Biochemist: The target is 4a-hydroxytetrahydrobiopterin dehydratase from Prochlorococcus: MEGWRQKKRPECLEKRFEFQSYEKNRDFLDALGEYCEKVNRFPDISFGKTYANITIRPEENNVKEEISNDDHDFASEIDFLNKQEEN

The starting nanobody, numbered sequentially, is: QVQLVESGGGLVQAGGSLRLSCAASGATSSLKLMTWFRQAPGKEREFVAAVLSRLNATTYLPSVKGRFTISRDNAKNTVYLQMSSLKPEDTAVYYCGGNKTLDGEEAEDIDYWGQGTQVTVSS

Computed backbone of the complex, before any changes:
């Protein structure tokens, strides 16, 4: 997953998405909201007018509390949503 | 129609804490964004914080970031503003805002306003 940083303390995947305009950021966040509701999984987000900082944490049922393939897949889906909103 | 009612304001000493609540009723499923604004005497309404209805996504006025936390309880249709490390400069009427779009950092973008709750921070 391009641009995602895997961090420790706490364990997570983190990426800053930047947009040319507020409208692009809005459209991305709206699409992300729809997707997250569909799959019932929600990242933590800090956003401004032209950016969104997204943090993916290990799922609660992960006994090792480590980033897994499912977390990378979730990150990849978010990347796909951003790529669609660029067009 | 949406109705917003703020509560939790009051008088507090500098360094203290308050928790504001904003209860929403009516057609609340149409709201995409909930906000807090504030207005000190003689000033325009100033954006404080926002949270999206569908995502745990927040943004803050830089001067309150780290001291204030916006949160929501969708089961109660309620948004909170936890304020800590309060300063005399935080004295204002605090307004809850609701919007059908994600545009909400300017007062002109807000579709629904509450009546406001007074917060006074004494030095």
């Amino acid at each position: 997953m391009e641009g995602w940083r895997q961090k420790k303390r706490p364990e997570c995947l983190e990426k800053r998405f930047e947009f040319q305009s507020y409208e692009k950021n809005r459209d991305f966040l709206d699409a992300l909201g729809e997707y997250c509701e569909k799959v019932n999984r929600f990242p933590d987000i800090s956003f401004g007018k032209t950016y969104a900082n997204i943090t993916i944490r290990p799922e609660e049922n992960n006994v090792k509390e480590e980033i897994s393939n499912d977390d990378h897949d979730f990150a990849s889906e978010i990347d796909f949503l951003n790529k669609q909103e660029e067009n | 129609q949406v109705q917003l009612v703020e509560s939790g304001g009051g008088l507090v000493q500098a360094g203290g804490s308050l928790r504001l609540s904003c209860a929403a009723s009516g057609a609340t499923s149409s709201l995409k964004l909930m906000t807090w604004f504030r207005q000190a005497p003689g000033k325009e309404r100033e954006f404080v914080a926002a949270v999206l209805s569908r995502l745990n996504a927040t943004t803050y006025l830089p001067s309150v970031k780290g001291r204030f936390t916006i949160s929501r309880d969708n089961a109660k249709n309620t948004v909170y503003l936890q304020m800590s490390s309060l300063k005399p400069e935080d004295t204002a009427v605090y307004y809850c805002g609701g919007n059908k779009t994600l545009d909400g950092e300017e007062a002109e973008d807000i579709d629904y306003w509450g009546q406001g709750t007074q917060v006074t921070v004494s030095s």

Structural biologist: Every structure and binding outcome here is predicted, not measured.

Biochemist: The first candidate gives the binder isoleucine in place of Lys32, threonine in place of Arg54 and asparagine in place of Asp103. True or false: predicted binding stays about equal?

Structural biologist: False; it is far worse. Binder Lys32 and Arg54 originally form salt bridges with target Asp30 and Glu37, while Asp103 hydrogen-bonds to target Tyr22. The candidate cannot be placed reliably, perhaps because those charges are gone.

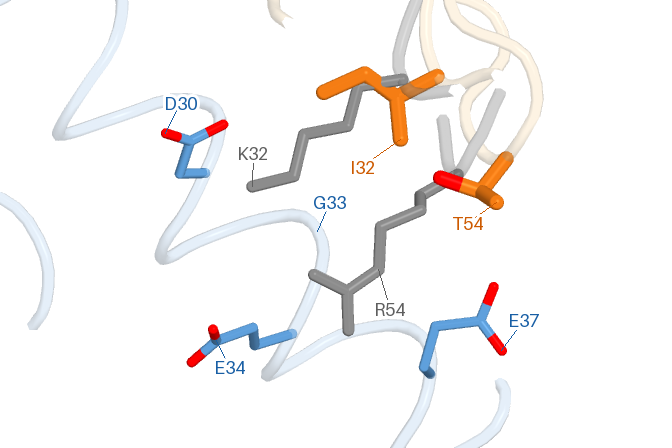
Threonine in place of Arg54 and isoleucine in place of Lys32 (old side chains gray, new orange), with target Asp30 and Glu37 (blue). These views use one predicted model apiece and draw its polar contacts as dashes; the discussion ignores those that don't recur across predictions.

Biochemist: With glycine in place of Asn56, is predicted binding stronger or weaker?

Structural biologist: Much weaker, with no dependable pose. Asn56, in CDR2, hydrogen-bonds to target Asp44 and pairs backbones with target Ile45. Glycine may make that pairing too flexible.

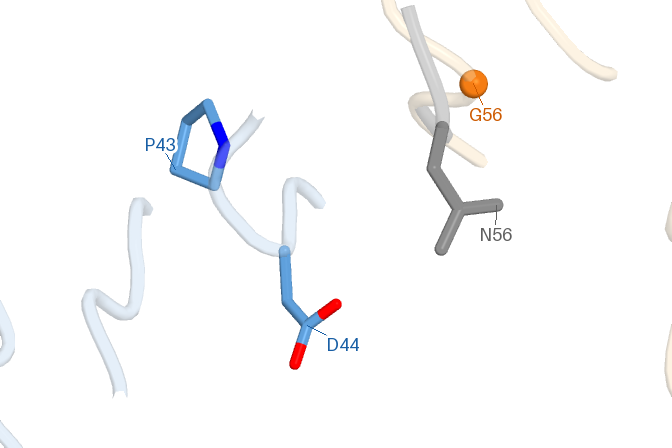
Glycine in place of Asn56, with target Pro43 and Asp44.

Biochemist: Take tyrosine in place of Arg54, threonine in place of Ala57 and tyrosine in place of Leu102. Is modelled binding tighter or looser?

Structural biologist: Far looser. Binder Ala57 fits against target Ile45 and Phe47, and Leu102 against target Arg26. Larger residues might crowd there, and arginine's charge is lost, but no reliable structure settles it.

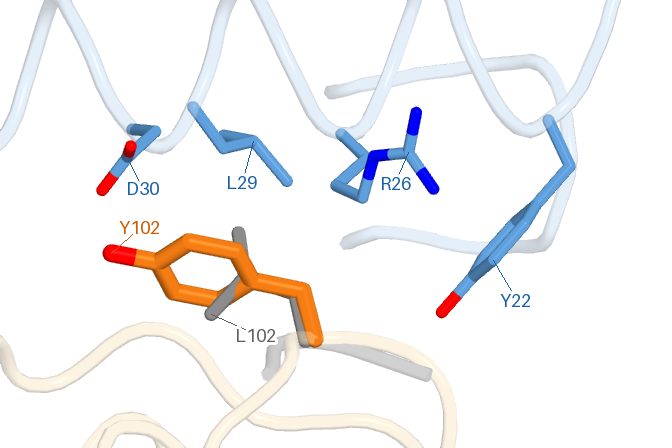
Tyrosine in place of Leu102, overlaid on the parent pose, with target Tyr22 and Arg26.

Biochemist: Does tyrosine in place of Thr58 diminish predicted binding?

Structural biologist: No, it enhances it, and this becomes the parent sequence. Both residues make backbone hydrogen bonds with target Ile45 and Phe47, and binder Asn56 loses its bond to target Asp44, so the contacts leave the gain unexplained.

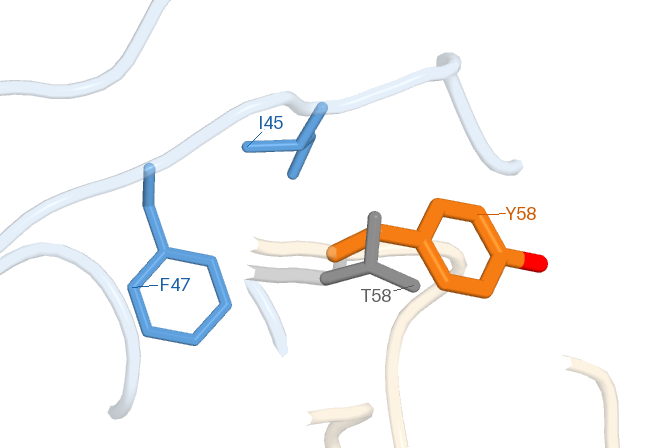
Tyrosine in place of Thr58, with target Ile45 and Phe47.

Biochemist: Phenylalanine in place of Ala50, asparagine in place of Arg54 and tyrosine in place of Thr59 leave predicted binding unchanged. True or false?

Structural biologist: False; it worsens. Both new rings rest on target Phe47, but binder residue 59 loses its hydrogen bond to that residue's backbone, and Asn54 cannot keep the salt bridge to target Glu37. Those losses may outweigh the packing.

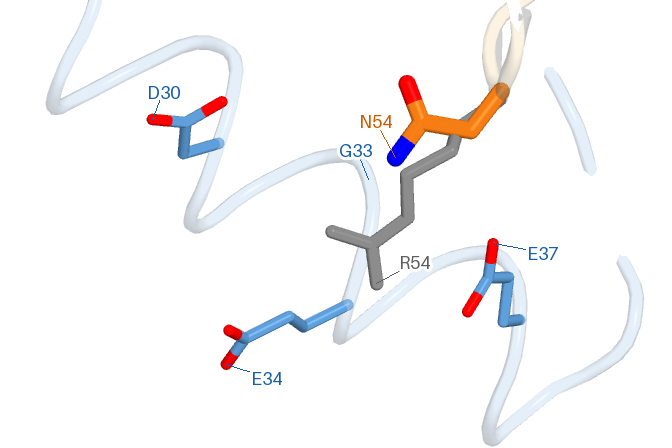
Asparagine in place of Arg54, with target Glu34 and Glu37.

Biochemist: What about glutamate in place of Leu52, tyrosine in place of Asn56 and proline in place of Tyr58: stronger or weaker?

Structural biologist: Far weaker in the prediction, with no settled placement. Binder Leu52 lies against target Phe47, an unwelcoming neighbor for a charge. Proline also lacks the amide hydrogen that Tyr58 uses to pair with the target strand.

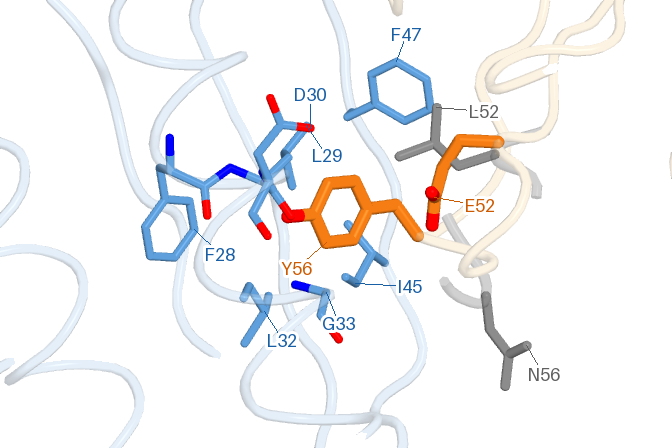
Tyrosine in place of Asn56 and glutamate in place of Leu52, overlaid on the parent pose, with target Leu29, Ile45 and Phe47.

Biochemist: Do isoleucine in place of Leu52, tyrosine in place of Arg54 and glycine in place of Leu55 tighten or loosen predicted binding?

Structural biologist: They loosen it. Binder Leu55 nestles among target Leu29, Leu32, Gly33, Cys36 and Ile45, a hollow glycine cannot fill. Ile52 still meets target Phe47, while Tyr54 trades the salt bridge for a hydrogen bond to target Leu29's backbone. New contacts apparently fail to compensate.

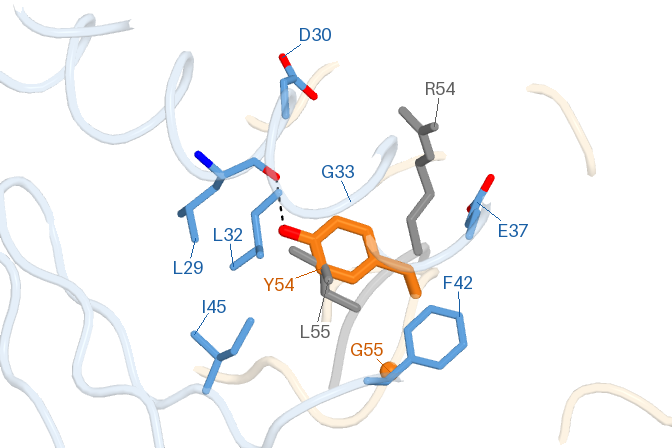
Tyrosine in place of Arg54 and glycine in place of Leu55, with target Leu29, Glu37 and Ile45.

Biochemist: Is computed binding diminished by histidine in place of Asn56, serine in place of Asn99 and asparagine in place of Asp111?

Structural biologist: No, it improves, and all three join the parent sequence. His56 keeps the backbone pairing and adds packing against target Phe42. Binder positions 99 and 111 make no lasting target contact before or after. No single substitution can take the credit.

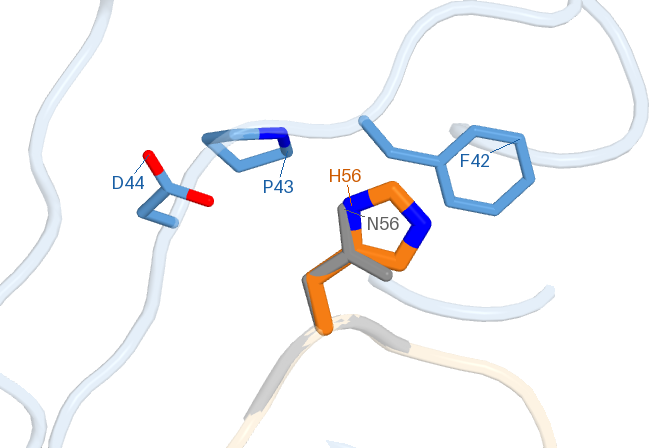
Histidine in place of Asn56, with target Phe42 and Asp44.

Biochemist: Arginine in place of Ala57, proline in place of Tyr58 and glutamate in place of Asp103 leave predicted binding about equal. True or false?

Structural biologist: False; it is far worse, and the pose is uncertain. Arginine may not fit alanine's space against target Ile45 and Phe47, proline probably disrupts strand pairing, and glutamate may overreach target Tyr22.

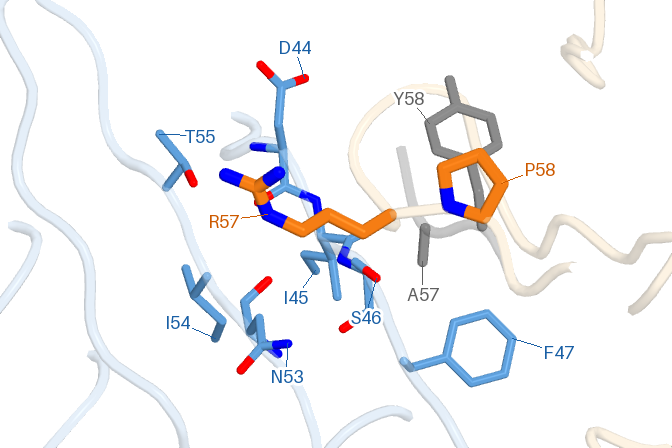
Arginine in place of Ala57 and proline in place of Tyr58, overlaid on the parent pose, with target Ile45, Ser46 and Phe47.

Biochemist: With isoleucine in place of Leu33, is expected binding stronger or weaker?

Structural biologist: Stronger, so it enters the parent sequence. Neither residue at this CDR1 position steadily touches the target, but binder Leu102 gains packing against target Leu29. The effect may be indirect, through loop positioning.

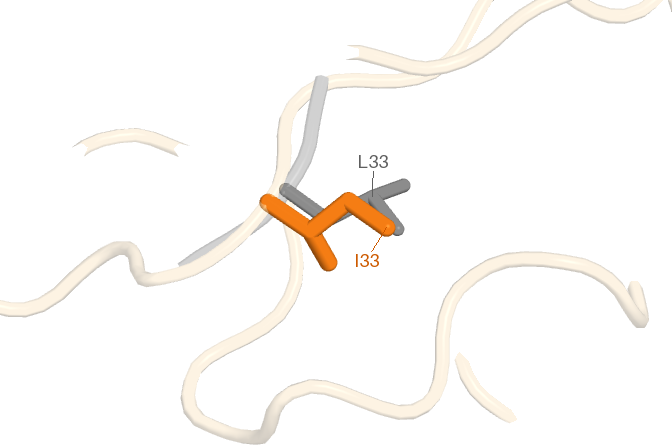
Isoleucine in place of Leu33, with no target residue near enough to draw.

Biochemist: Does restoring asparagine in place of His56 tighten or loosen predicted binding?

Structural biologist: Neither; it is about the same, and the parent sequence keeps histidine. Packing against target Phe42 disappears while the backbone bond to target Ile45 stays, suggesting the ring contributes little.

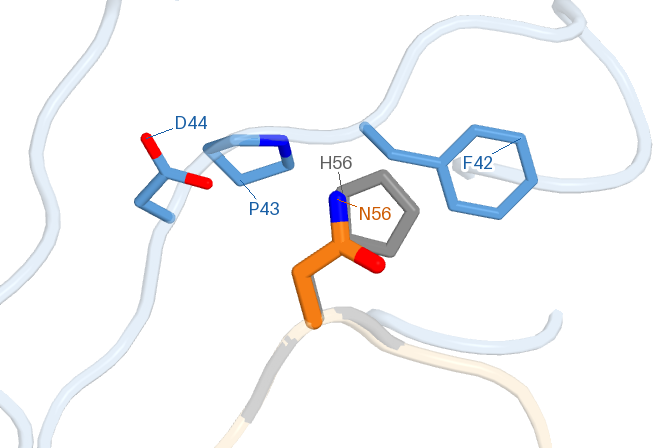
Asparagine in place of His56, with target Phe42 and Asp44.

Biochemist: Does leucine in place of Tyr58 diminish modelled binding?

Structural biologist: Yes. The backbone bonds to target Ile45 and Phe47 survive, so the contacts do not explain tyrosine's advantage.

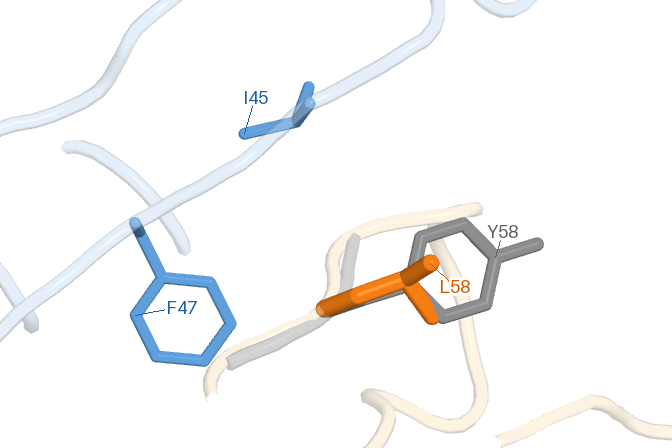
Leucine in place of Tyr58, with target Ile45 and Phe47.

Biochemist: Proline in place of Thr59 makes little predicted difference. True or false?

Structural biologist: False; it is far worse, leaving no trustworthy pose. Threonine rests against target Phe47 and hydrogen-bonds to its backbone. Proline cannot donate that bond and may distort the binder's strand.

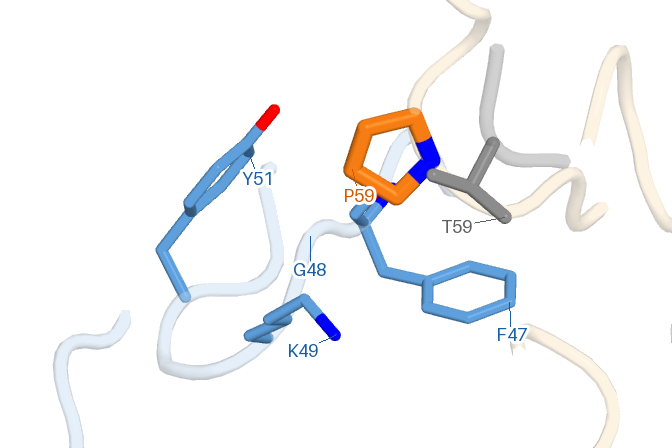
Proline in place of Thr59, overlaid on the parent pose, with target Phe47 and Gly48.

Biochemist: And tryptophan in place of Arg54: stronger or weaker?

Structural biologist: Predicted binding is much weaker. In this parent sequence, arginine bridges target Asp30 and Glu37 along a helix, whereas tryptophan merely leans on Asp30. Binder Asp103 and Glu105 also lose their bonds to target Tyr22 and Arg26. The acidic patch seems to favor a long, positive side chain.

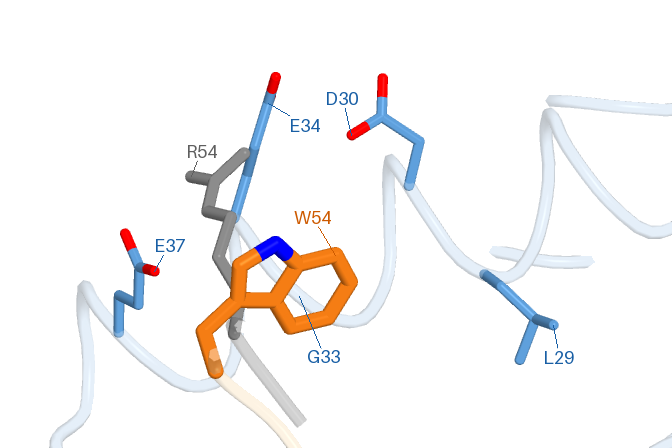
Tryptophan in place of Arg54, with target Asp30, Glu34 and Glu37.

Biochemist: With isoleucine in place of Leu55, glycine in place of His56 and threonine in place of Tyr58, is computed binding tighter or looser?

Structural biologist: Far looser. Isoleucine, branching nearer the backbone, misses target Leu29, Leu32 and Cys36, and glycine loses the backbone bond to target Ile45. Threonine keeps its pairing but reverses an earlier gain. All three may contribute.

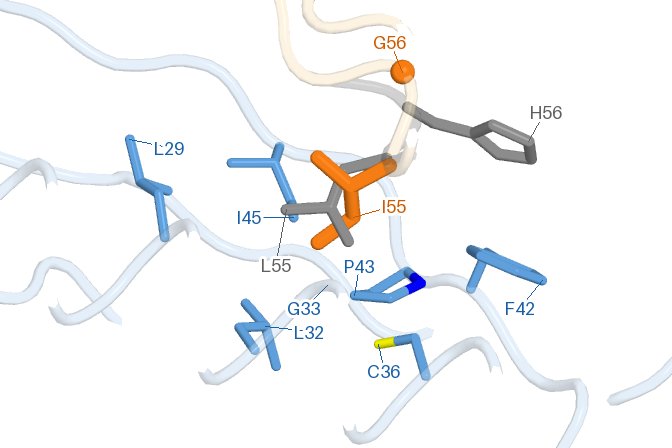
Isoleucine in place of Leu55 and glycine in place of His56, with target Leu32, Cys36 and Ile45.

Biochemist: Do glycine in place of Ala57, isoleucine in place of Leu102 and arginine in place of Glu105 diminish predicted binding?

Structural biologist: Yes, greatly. Glycine only grazes target Ile45 and Phe47, and isoleucine loses leucine's contact with target Leu29 and Asp30. Binder Glu105 forms salt bridges with target Arg26 and Lys49, which probably repel its replacement.

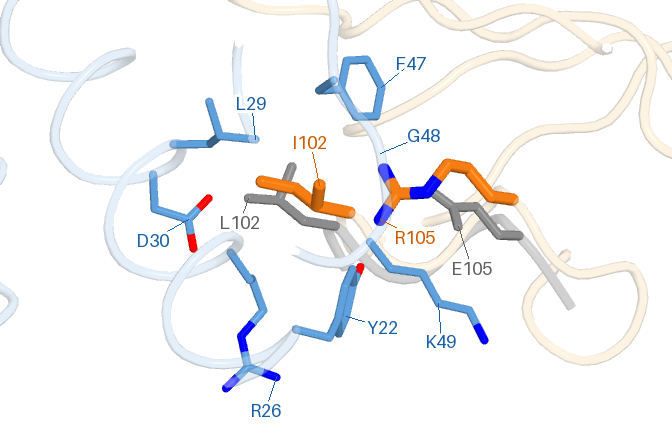
Isoleucine in place of Leu102 and arginine in place of Glu105, with target Arg26, Leu29 and Lys49.

Biochemist: Tryptophan in place of Asp103 leaves expected binding about equal. True or false?

Structural biologist: False; it is worse. The ring lies against target Tyr22 and Glu23, which apparently does not repay losing aspartate's hydrogen bond to Tyr22.

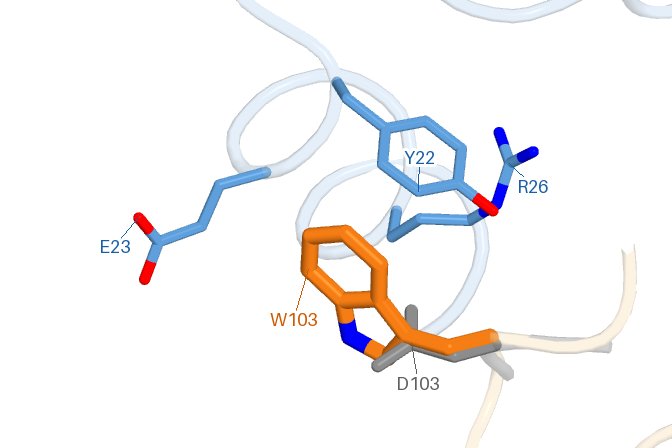
Tryptophan in place of Asp103, with target Tyr22 and Glu23.

Biochemist: Consider phenylalanine in place of Tyr58, tryptophan in place of Leu102 and valine in place of Gly104. Stronger or weaker?

Structural biologist: Weaker, by prediction. Phenylalanine keeps the strand pairing, tryptophan spreads across more of the target, and valine makes no stable contact. However, binder Arg54, Glu105 and Glu106 lose salt bridges to target Asp30, Arg26 and Lys49 respectively, perhaps because added bulk shifts the loops.

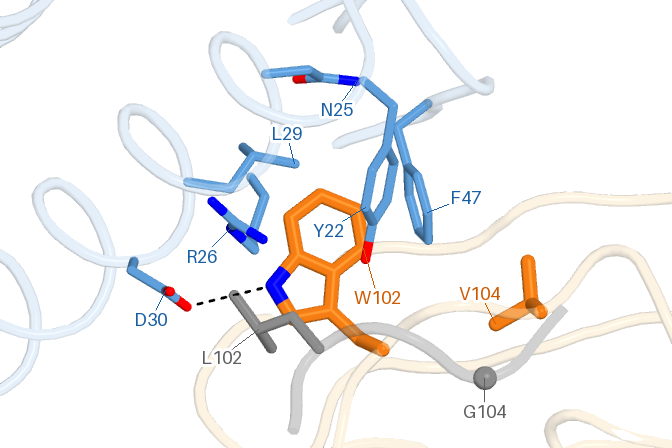
Tryptophan in place of Leu102 and valine in place of Gly104, with target Tyr22, Arg26 and Asp30.

Biochemist: Do valine in place of Leu52, leucine in place of Asp103 and serine in place of Gly104 tighten or loosen modelled binding?

Structural biologist: They loosen it sharply, and no convincing pose emerges. Valine may fall short of target Leu29 and Phe47, leucine cannot replace aspartate's hydrogen bond to target Tyr22, and serine may restrict the binder's loop.

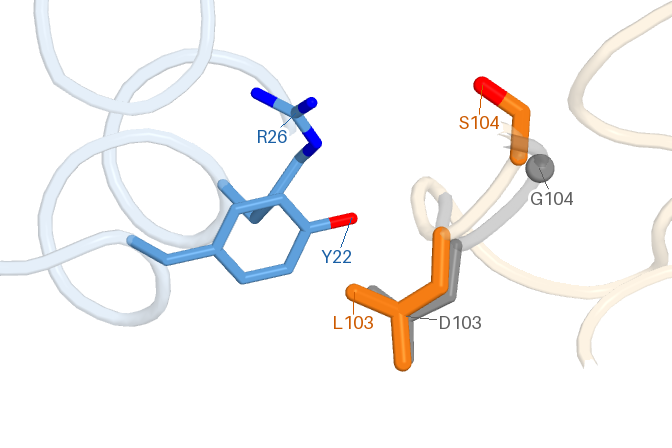
Leucine in place of Asp103 and serine in place of Gly104, overlaid on the parent pose, with target Tyr22 and Arg26.

Biochemist: Which design comes out best overall?

Structural biologist: The one with isoleucine in place of Leu33, histidine in place of Asn56, tyrosine in place of Thr58, serine in place of Asn99 and asparagine in place of Asp111. It has a confidently modelled interface and is predicted to bind far better than the start: QVQLVESGGGLVQAGGSLRLSCAASGATSSLKIMTWFRQAPGKEREFVAAVLSRLHAYTYLPSVKGRFTISRDNAKNTVYLQMSSLKPEDTAVYYCGGSKTLDGEEAEDINYWGQGTQVTVSS

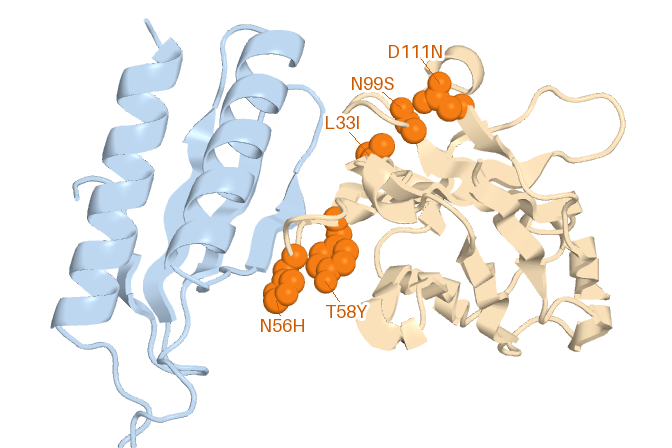
The final complex, target pale blue and binder pale orange, with side chains that differ from the start as orange spheres.

Biochemist: What does this target want from a binder?

Structural biologist: The predictions favor a CDR2 whose backbone pairs, at positions 56 and 58, with target Ile45 and Phe47. Histidine or asparagine serves at 56, and tyrosine beats threonine and leucine at 58. Binder Leu52, Leu55 and a small Ala57 cover the hydrophobic surface between helix and strand, while Thr59 adds a hydrogen bond.

Around that core they favor complementary charges: binder Arg54 against target Asp30 and Glu37, and binder Glu105 and Glu106 toward the target's Arg26 and Lys49 patch. In CDR3, Leu102 packs against the helix, possibly helped by binder Ile33, and Asp103 hydrogen-bonds to target Tyr22.

They disfavor glycine or proline in the pairing segment, leaving Leu55's hollow unfilled, and trading salt bridges or hydrogen bonds for bulky rings, though some of that evidence comes from combined substitutions.